The target is a glycosyltransferase family 4 protein from Muribaculaceae.

Target sequence: MAVGRLVPEKGLHTLIETAPALREAGLRIVVAGGADHPTAYSAALTRLAAESGVVMTGAVDRSHINALLADAALFVMPSLHEGLPIALLEAMSHSLDVAVSDIESCRLPQLAPADFFPPGDAAALTALILDKTARHARRTYNLADYDWDRIAAAVLDLYHSL

Starting minibinder sequence: MNAMEKLRELQMELAEALKRGASDEEIKEKAKRFLRYIMEGFRDSASGLANVRKMVRRLAEEPKLRDIFYEAFDEVLEELERQQ

Predicted starting complex, target first:
């Protein structure tokens, strides 16, 4: 499963390229998200997905995305560029195993080298997906540092210690 | 620097400005840097900005900081809407 806007920096084209090999293994790709404004890229991505048997949900509400994350075998973040990778953190909060582009922003301390693939490398991504889905493993992550109430409290605690 | 190291850097810059009693203008600028990074991350997330709004409400419980944090949030929101 992947989540994001249909823009080039989210790298969803790399994931969709894995579809023929994953279909042979009995795996289905689901992409949640859409385009606010259709572009040539988003249109081409949508056509490729349809041709490859990839499920494109379009924009869906939070409860639908949470249900998809709860049922998924693996979360994929094929991004070429990310700031704060909230979708990855959300997948980790559902105890999902992950396959992540090896970009600096996504090298979170809770992840291991085995979780990453070279950005844009569909063959490496295919191999990583097949390896991880064969294990069917849920994972425990320590996400205490990503608790937004604790983050706000830390700022206020320092302020109050004056 | 990974995404969490960047987040902690921005958090600490804001917290240190608050601790030394920086001007309202400096505090707002640091708050905007911090919120911009977070709000850009939530833009395409399942939760959207609901968690950010909760965080800002908690920070704004401190009366001396209320206007600064709400103004910072509103200004960043305007910036992100112009980029669409």
């Amino acid at each position: 499963m992947a989540v994001g806007r249909l823009v080039p920096e989210k790298g969803l084209h790399t994931l969709i390229e894995t579809a023929p090999a994953l279909r042979e293994a009995g795996l289905r790709i689901v992409v949640a998200g859409g385009a606010d404004h259709p572009t040539a890229y988003s249109a081409a991505l949508t056509r490729l997905a349809a041709e490859s048997g990839v499920v494109m949900t379009g924009a869906v509400d939070r409860s639908h995305i949470n249900a998809l994350l709860a049922d998924a075998a693996l979360f994929v973040m094929p991004s070429l560029h990310e700031g704060l990778p909230i979708a990855l953190l959300e997948a980790m909060s559902h105890s999902l195993d992950v396959a992540v582009s090896d970009i600096e922003s996504c090298r979170l301390p809770q992840l291991a080298p085995a979780d990453f693939f070279p950005p844009g490398d569909a063959a490496a991504l295919t191999a990583l997906i097949l390896d991880k889905t064969a294990r069917h493993a849920r994972r425990t992550y320590n996400l205490a540092d990503y608790d937004w109430d604790r983050i706000a409290a830390a700022v206020l605690d320092l302020y109050h210690s004056l | 620097m990974n995404a969490m190291e960047k987040l902690r850097e921005l958090q600490m810059e804001l917290a240190e400005a608050l601790k030394r009693g920086a001007s309202d203008e400096e505090i707002k600028e640091k708050a905007k840097r911090f919120l911009r990074y977070i709000m850009e991350g939530f833009r395409d997330s399942a939760s959207g900005l609901a968690n950010v709004r909760k965080m800002v409400r908690r920070l704004a419980e401190e009366p001396k900081l209320r206007d600064i944090f709400y103004e910072a949030f509103d200004e960043v929101l305007e910036e992100l809407e112009r980029q669409q």

All structures and binding effects described here were predicted by computation, not measured in a laboratory.

## Variant 1: F34V and D44E

The binder mutations F34V and D44E were together predicted to be deleterious, and the starting design was kept. Phe34, in helix 2, had packed against the target's Ile151, whereas the smaller valine made no stable contact. Glu44 preserved the aspartate's salt bridges to target Arg5 and Lys10 and added a hydrogen bond to the Arg5 backbone. Lost hydrophobic packing may have outweighed that polar gain.

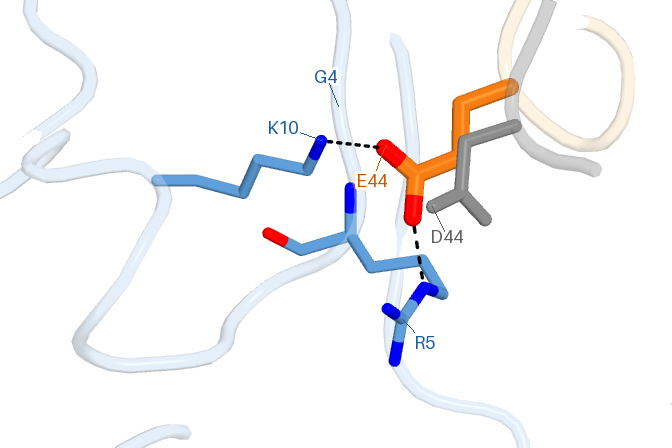
D44E is shown near Gly4, Arg5 and Lys10, with the old side chain gray, the new one orange and the target's residues blue. Here and below, any dashes link polar atoms that lie close in one sampled model; the text follows the consensus of the predictions, so the two can differ.

## Variant 2: M4F and Y37F

Combining M4F with Y37F was predicted to be neutral, and neither was adopted. In helix 1, Met4 had touched target Tyr146, and phenylalanine also reached Leu84, Leu89 and Leu108. Phe37 lay against target Gly83 and Leu84 just as tyrosine had, suggesting that the ring mattered more than its hydroxyl.

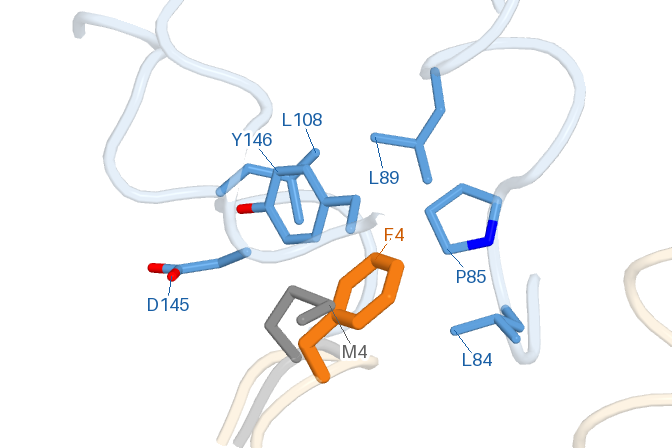
M4F is shown with target Leu84, Leu89, Leu108 and Tyr146.

## Variant 3: F42Y

F42Y was predicted to be beneficial, and this variant became the best design so far. The helix 2 ring still packed against target Ile86 and Trp148, but now also formed a hydrogen bond to Trp148. Binder Met55 gained contact with the same tryptophan. The added hydroxyl probably helped by supplying a polar link without sacrificing aromatic packing.

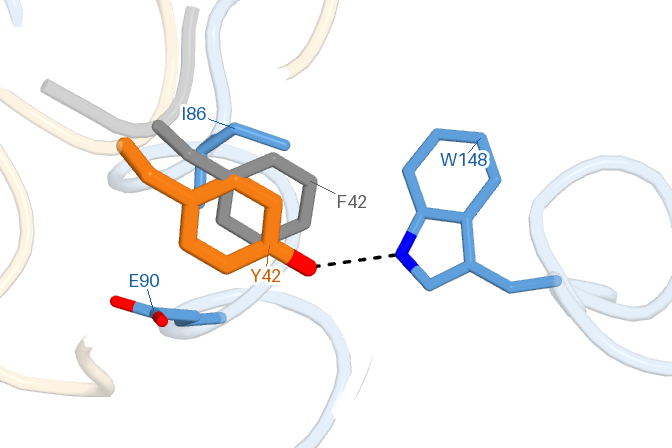
F42Y is shown with target Ile86, Glu90 and Trp148.

## Variant 4: L7Y and R58N

With L7Y and R58N, the design was far inferior by the score to the F42Y design, which was retained. Leu7, in helix 1, had rested on target Trp148, but tyrosine met Ile151 instead, and binder Gln11 and Phe34 lost their contacts there. In helix 3, Arg58 had lain along target Ala152 and Ala153, while the shorter asparagine only grazed the surface. Either change could have been responsible.

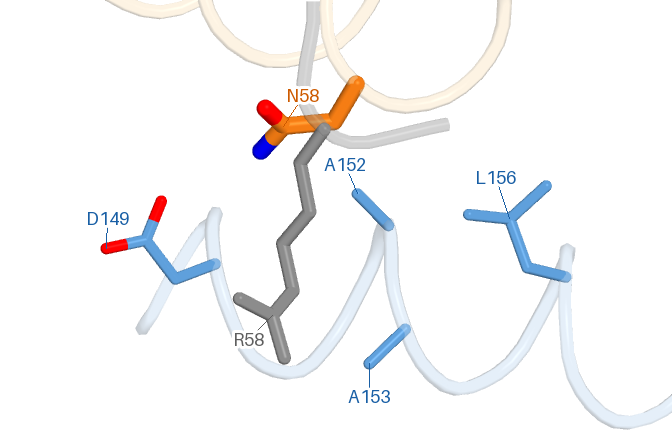
R58N is shown with target Asp149, Ala152, Ala153 and Leu156.

## Variant 5: A3L

A3L was predicted to be strongly deleterious and was discarded. Ala3, at the start of helix 1, had nestled against target Leu84, Pro85 and Ser105, with a backbone-to-backbone hydrogen bond to Ser105. The leucine variant could not be placed reliably on the target, so crowding at this site is only an inference.

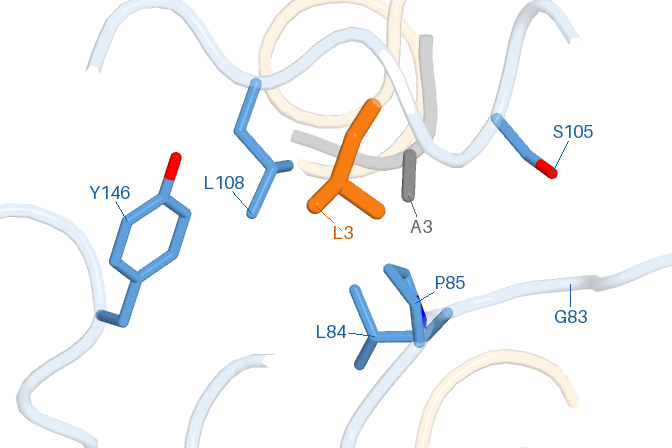
A3L is shown with target Leu84, Pro85 and Ser105.

## Variant 6: L14N

L14N proved inferior by the score to the best design so far. Leu14, in helix 1, had packed against target Val155. Asparagine held no lasting contact, and binder Gln11 and Phe34 came away from target Ile151. A short polar amide was probably a poor match for this nonpolar stretch of target helix.

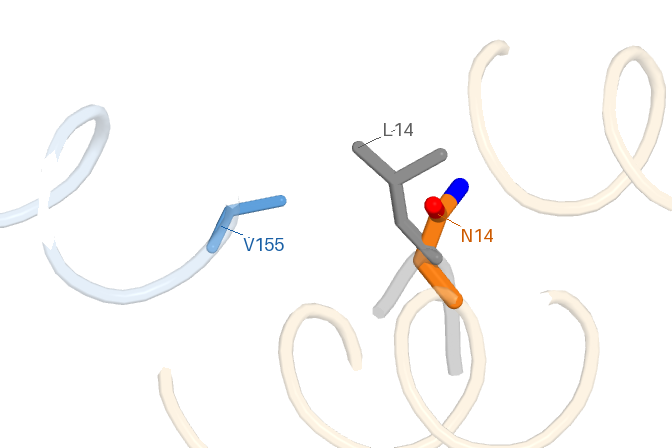
L14N is shown with target Val155.

## Variant 7: S47T and M55A

The pair S47T and M55A was predicted to be deleterious and was dropped. In the loop after helix 2, Thr47 kept the serine's hydrogen bond to target Glu90 and added packing and a backbone hydrogen bond there. In helix 3, however, Ala55 scarcely reached target Trp148, which methionine had covered. Exposing the tryptophan seems the likelier cause, although the mutations were not tested separately.

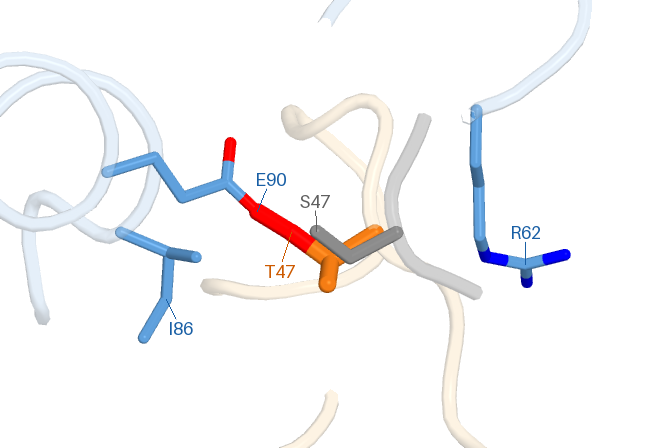
S47T is shown with target Arg62, Ile86 and Glu90.

## Variant 8: I38L and K54E

I38L and K54E together had a strongly deleterious predicted effect and were rejected. Ile38, in helix 2, had bridged target Leu84 and Trp148, but leucine touched only the tryptophan. Lys54, in helix 3, had brushed target Asp149, and glutamate found no steady partner. Altered side-chain branching, a negative charge near an aspartate, or both could explain the decline.

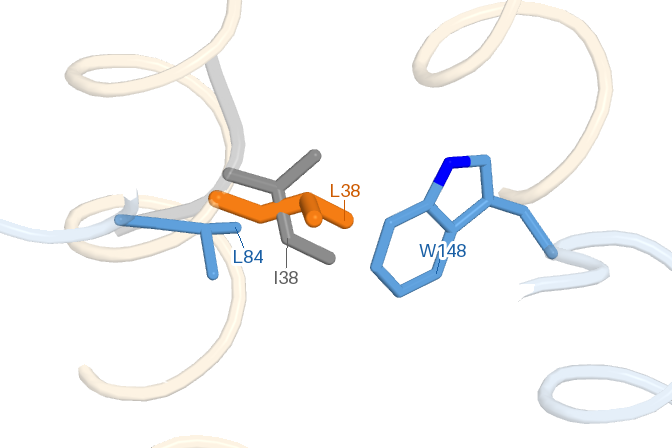
I38L is shown with target Leu84 and Trp148.

## Variant 9: G41L

Introducing G41L made the design far inferior by the score. Gly41, in helix 2, had made only glancing contact with target Leu84 and Ile86, and with leucine no trustworthy bound arrangement emerged. Having no side chain may have let the helix approach the target closely, so sparse contact need not mean spare room.

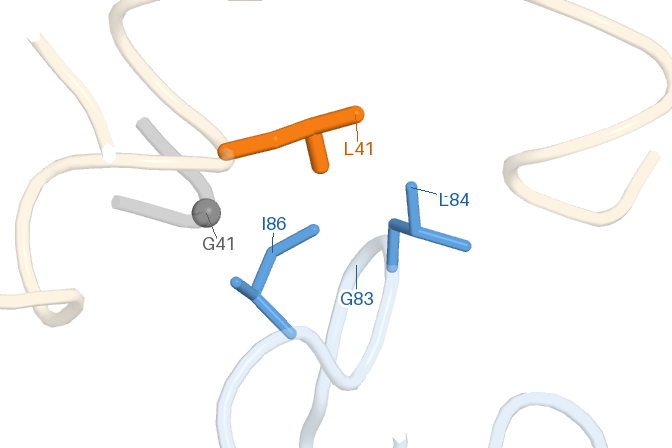
G41L is shown with target Gly83, Leu84 and Ile86.

## Variant 10: Y42L and E62D

Y42L with E62D was predicted to be strongly deleterious, so Tyr42 and Glu62 stayed. Leu42 still touched target Ile86 but lost both the packing and the hydrogen bond to Trp148. In the loop after helix 3, Glu62 had packed on target Tyr159 and hydrogen-bonded to His160, whereas aspartate merely skimmed Tyr159. Both replacements appeared too short to reach their former partners fully.

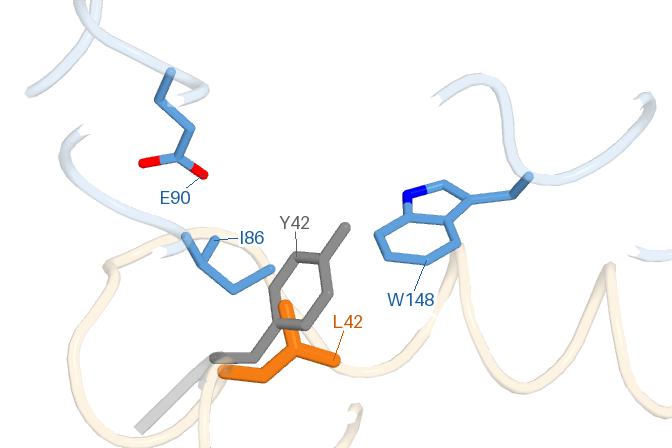
Y42L is shown with target Ile86, Glu90 and Trp148.

## Variant 11: Q11V

The predicted effect of Q11V was neutral, and it was not carried forward. Gln11, in helix 1, had lain against target Ile151 and Val155, which valine touched only lightly. The glutamine's packing apparently contributed little, or valine compensated in a way the contacts did not reveal.

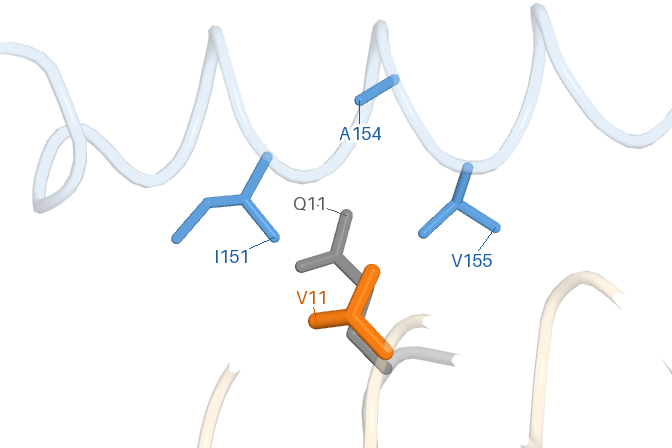
Q11V is shown with target Ile151, Ala154 and Val155.

## Variant 12: R8N

R8N was about level by the score with the best design so far, which remained in place. Arg8, in helix 1, had formed a salt bridge with target Asp145, and asparagine made no persistent contact. Exposed salt bridges often add little because water competes for both charges. New contacts, including binder Met4 with target Pro109, may also have offset the loss.

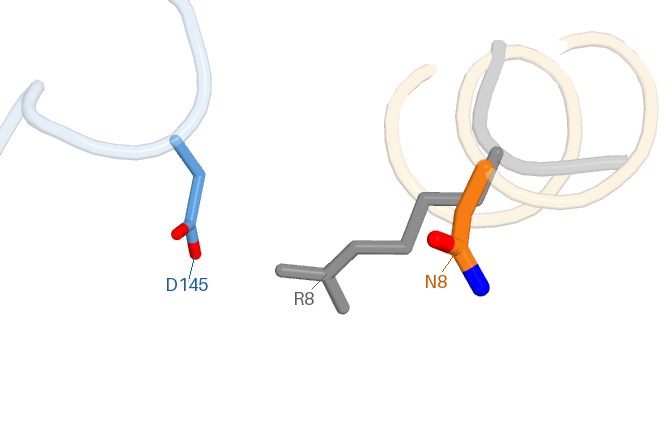
R8N is shown with target Asp145.

## Variant 13: N2Q

N2Q was predicted to be deleterious and was set aside. Asn2, just before helix 1, had packed against target Arg107 and hydrogen-bonded to its backbone. Glutamine only brushed Glu104, and binder Ala3 lost its backbone hydrogen bond to target Ser105. One extra methylene probably put the amide out of position and loosened this end of the binder.

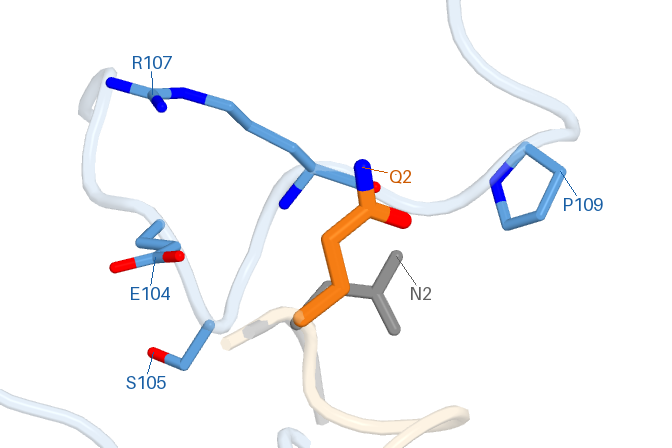
N2Q is shown with target Glu104, Ser105 and Arg107.

## Variant 14: L7E

For L7E, the prediction was strongly deleterious. Glutamate still lay against target Trp148, as leucine had, while binder Phe34 lost contact with target Ile151. The likely cost was placing a carboxylate in hydrophobic surroundings, where it would shed water without gaining a charged partner.

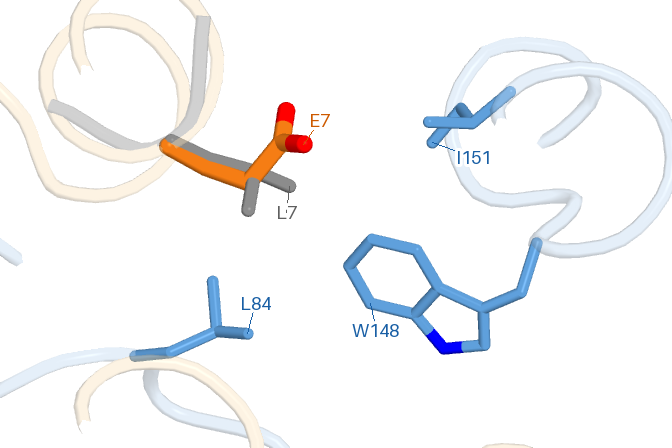
L7E is shown with target Leu84, Trp148 and Ile151.

## Variant 15: A3H

The A3H variant was far inferior by the score. Histidine kept the alanine's contacts with target Leu84, Pro85 and Ser105, but the backbone-to-backbone hydrogen bond gave way to another with the Ser105 backbone. Neighboring Asn2 also lost its hold on target Arg107. Together with A3L, this suggested that bulk at position 3 disturbs the seating of the binder's N-terminus.

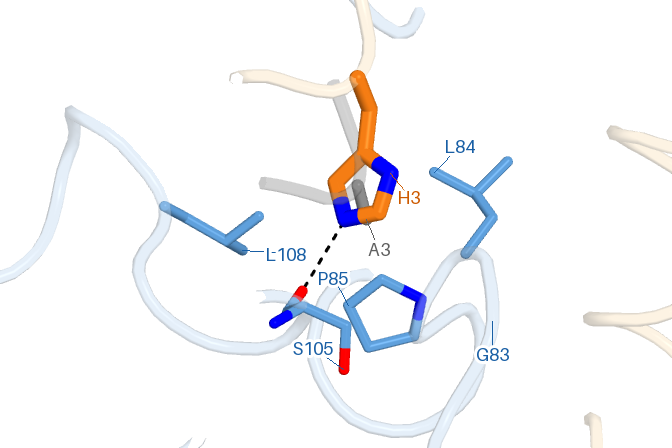
A3H is shown with target Leu84, Pro85 and Ser105.

## Variant 16: I38Y and L65H

I38Y and L65H were jointly predicted to be strongly deleterious, and neither was kept. Tyr38 added target Ile151 to the isoleucine's partners, Leu84 and Trp148, but binder Leu7 lost contact with Trp148, perhaps displaced by the ring. In helix 4, His65 failed to maintain the leucine's packing on target Tyr159. Extra contact at one position thus came with losses at others.

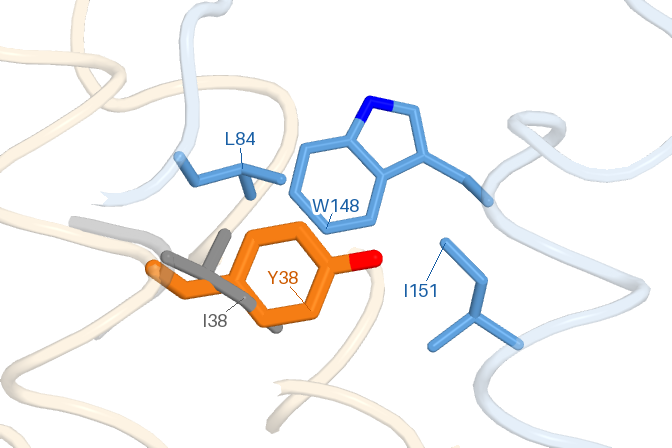
I38Y is shown with target Leu84, Trp148 and Ile151.

## Variant 17: M4L and L59F

M4L with L59F was far superior by the score and replaced the best design so far, with Tyr42 retained. Leu4 kept the methionine's contacts with target Asp145 and Tyr146 and added Pro109. In helix 3, Phe59 met the same target residues as leucine, Ala152, Val155 and Leu156, possibly covering them more fully. Binder Arg58 also gained a hydrogen bond to the target's Asp149 backbone, and Glu62 gained packing on target His160. A snugger fit may explain the improvement, but neither mutation can be credited alone.

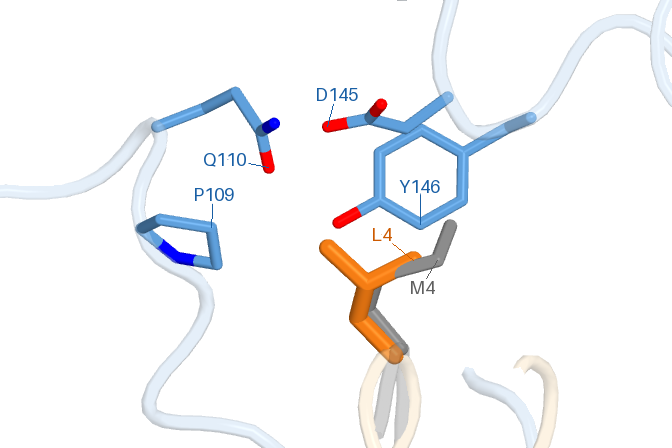
M4L is shown with target Pro109, Asp145 and Tyr146.

## Variant 18: L7F

Added to that design, L7F was predicted to be strongly deleterious and was not retained. Phenylalanine kept the leucine's contact with target Trp148 and also reached Ile151. However, binder Gln11 parted from target Val155, Ile38 from Leu84, and Arg58 from the Asp149 backbone. With tyrosine and glutamate also appearing in poorer variants, this site seemed to need leucine's size as well as its hydrophobicity.

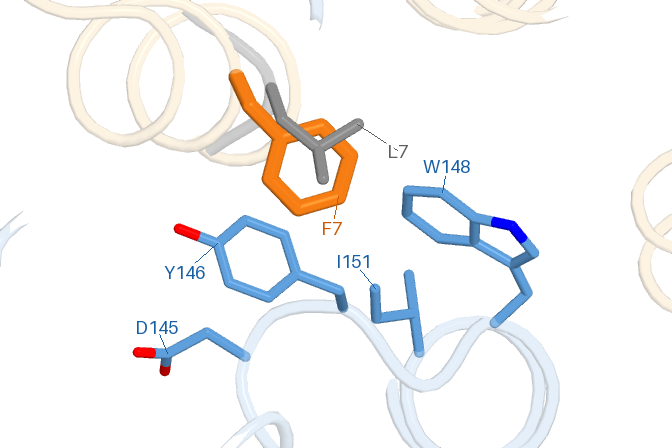
L7F is shown with target Tyr146, Trp148 and Ile151.

## The resulting design

The best design overall carried M4L, F42Y and L59F. It was far superior to the start by the score, and its interface was predicted with confidence.

Final sequence: MNALEKLRELQMELAEALKRGASDEEIKEKAKRFLRYIMEGYRDSASGLANVRKMVRRFAEEPKLRDIFYEAFDEVLEELERQQ

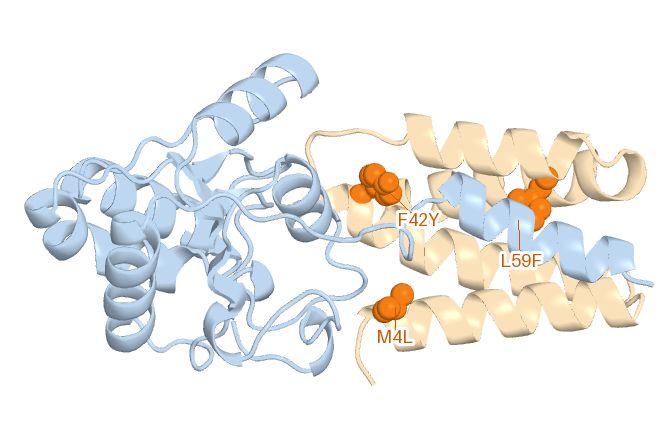
The final complex is shown with the target pale blue, the binder pale orange and the side chains changed from the start as orange spheres.

The predictions favor a binder that surrounds target Trp148 with well-fitted nonpolar side chains: Leu7, Ile38, Met55 and Tyr42, whose hydroxyl adds a hydrogen bond. They favor continuing that cover along the target helix, with Phe34 on Ile151, Leu14 near Val155, Phe59 over Ala152, Val155 and Leu156, and Leu65 on Tyr159. Leu4 suits the patch around target Pro109 and Tyr146. Apart from Leu7, Leu14 and Tyr42, these preferences rest on paired mutations and are less certain.

Near target Leu84, the predictions favor tiny residues at binder positions 3 and 41, along with Asn2 to hold the target's Arg107 backbone. Binder Asp44, Ser47 and Glu62 supply polar links to target Arg5 and Lys10, Glu90, and His160, respectively, while positions 8 and 11 appear tolerant. The changes to avoid are bulk at positions 3 and 41, a ring or negative charge at 7, a longer amide at 2 and a short polar residue at 14.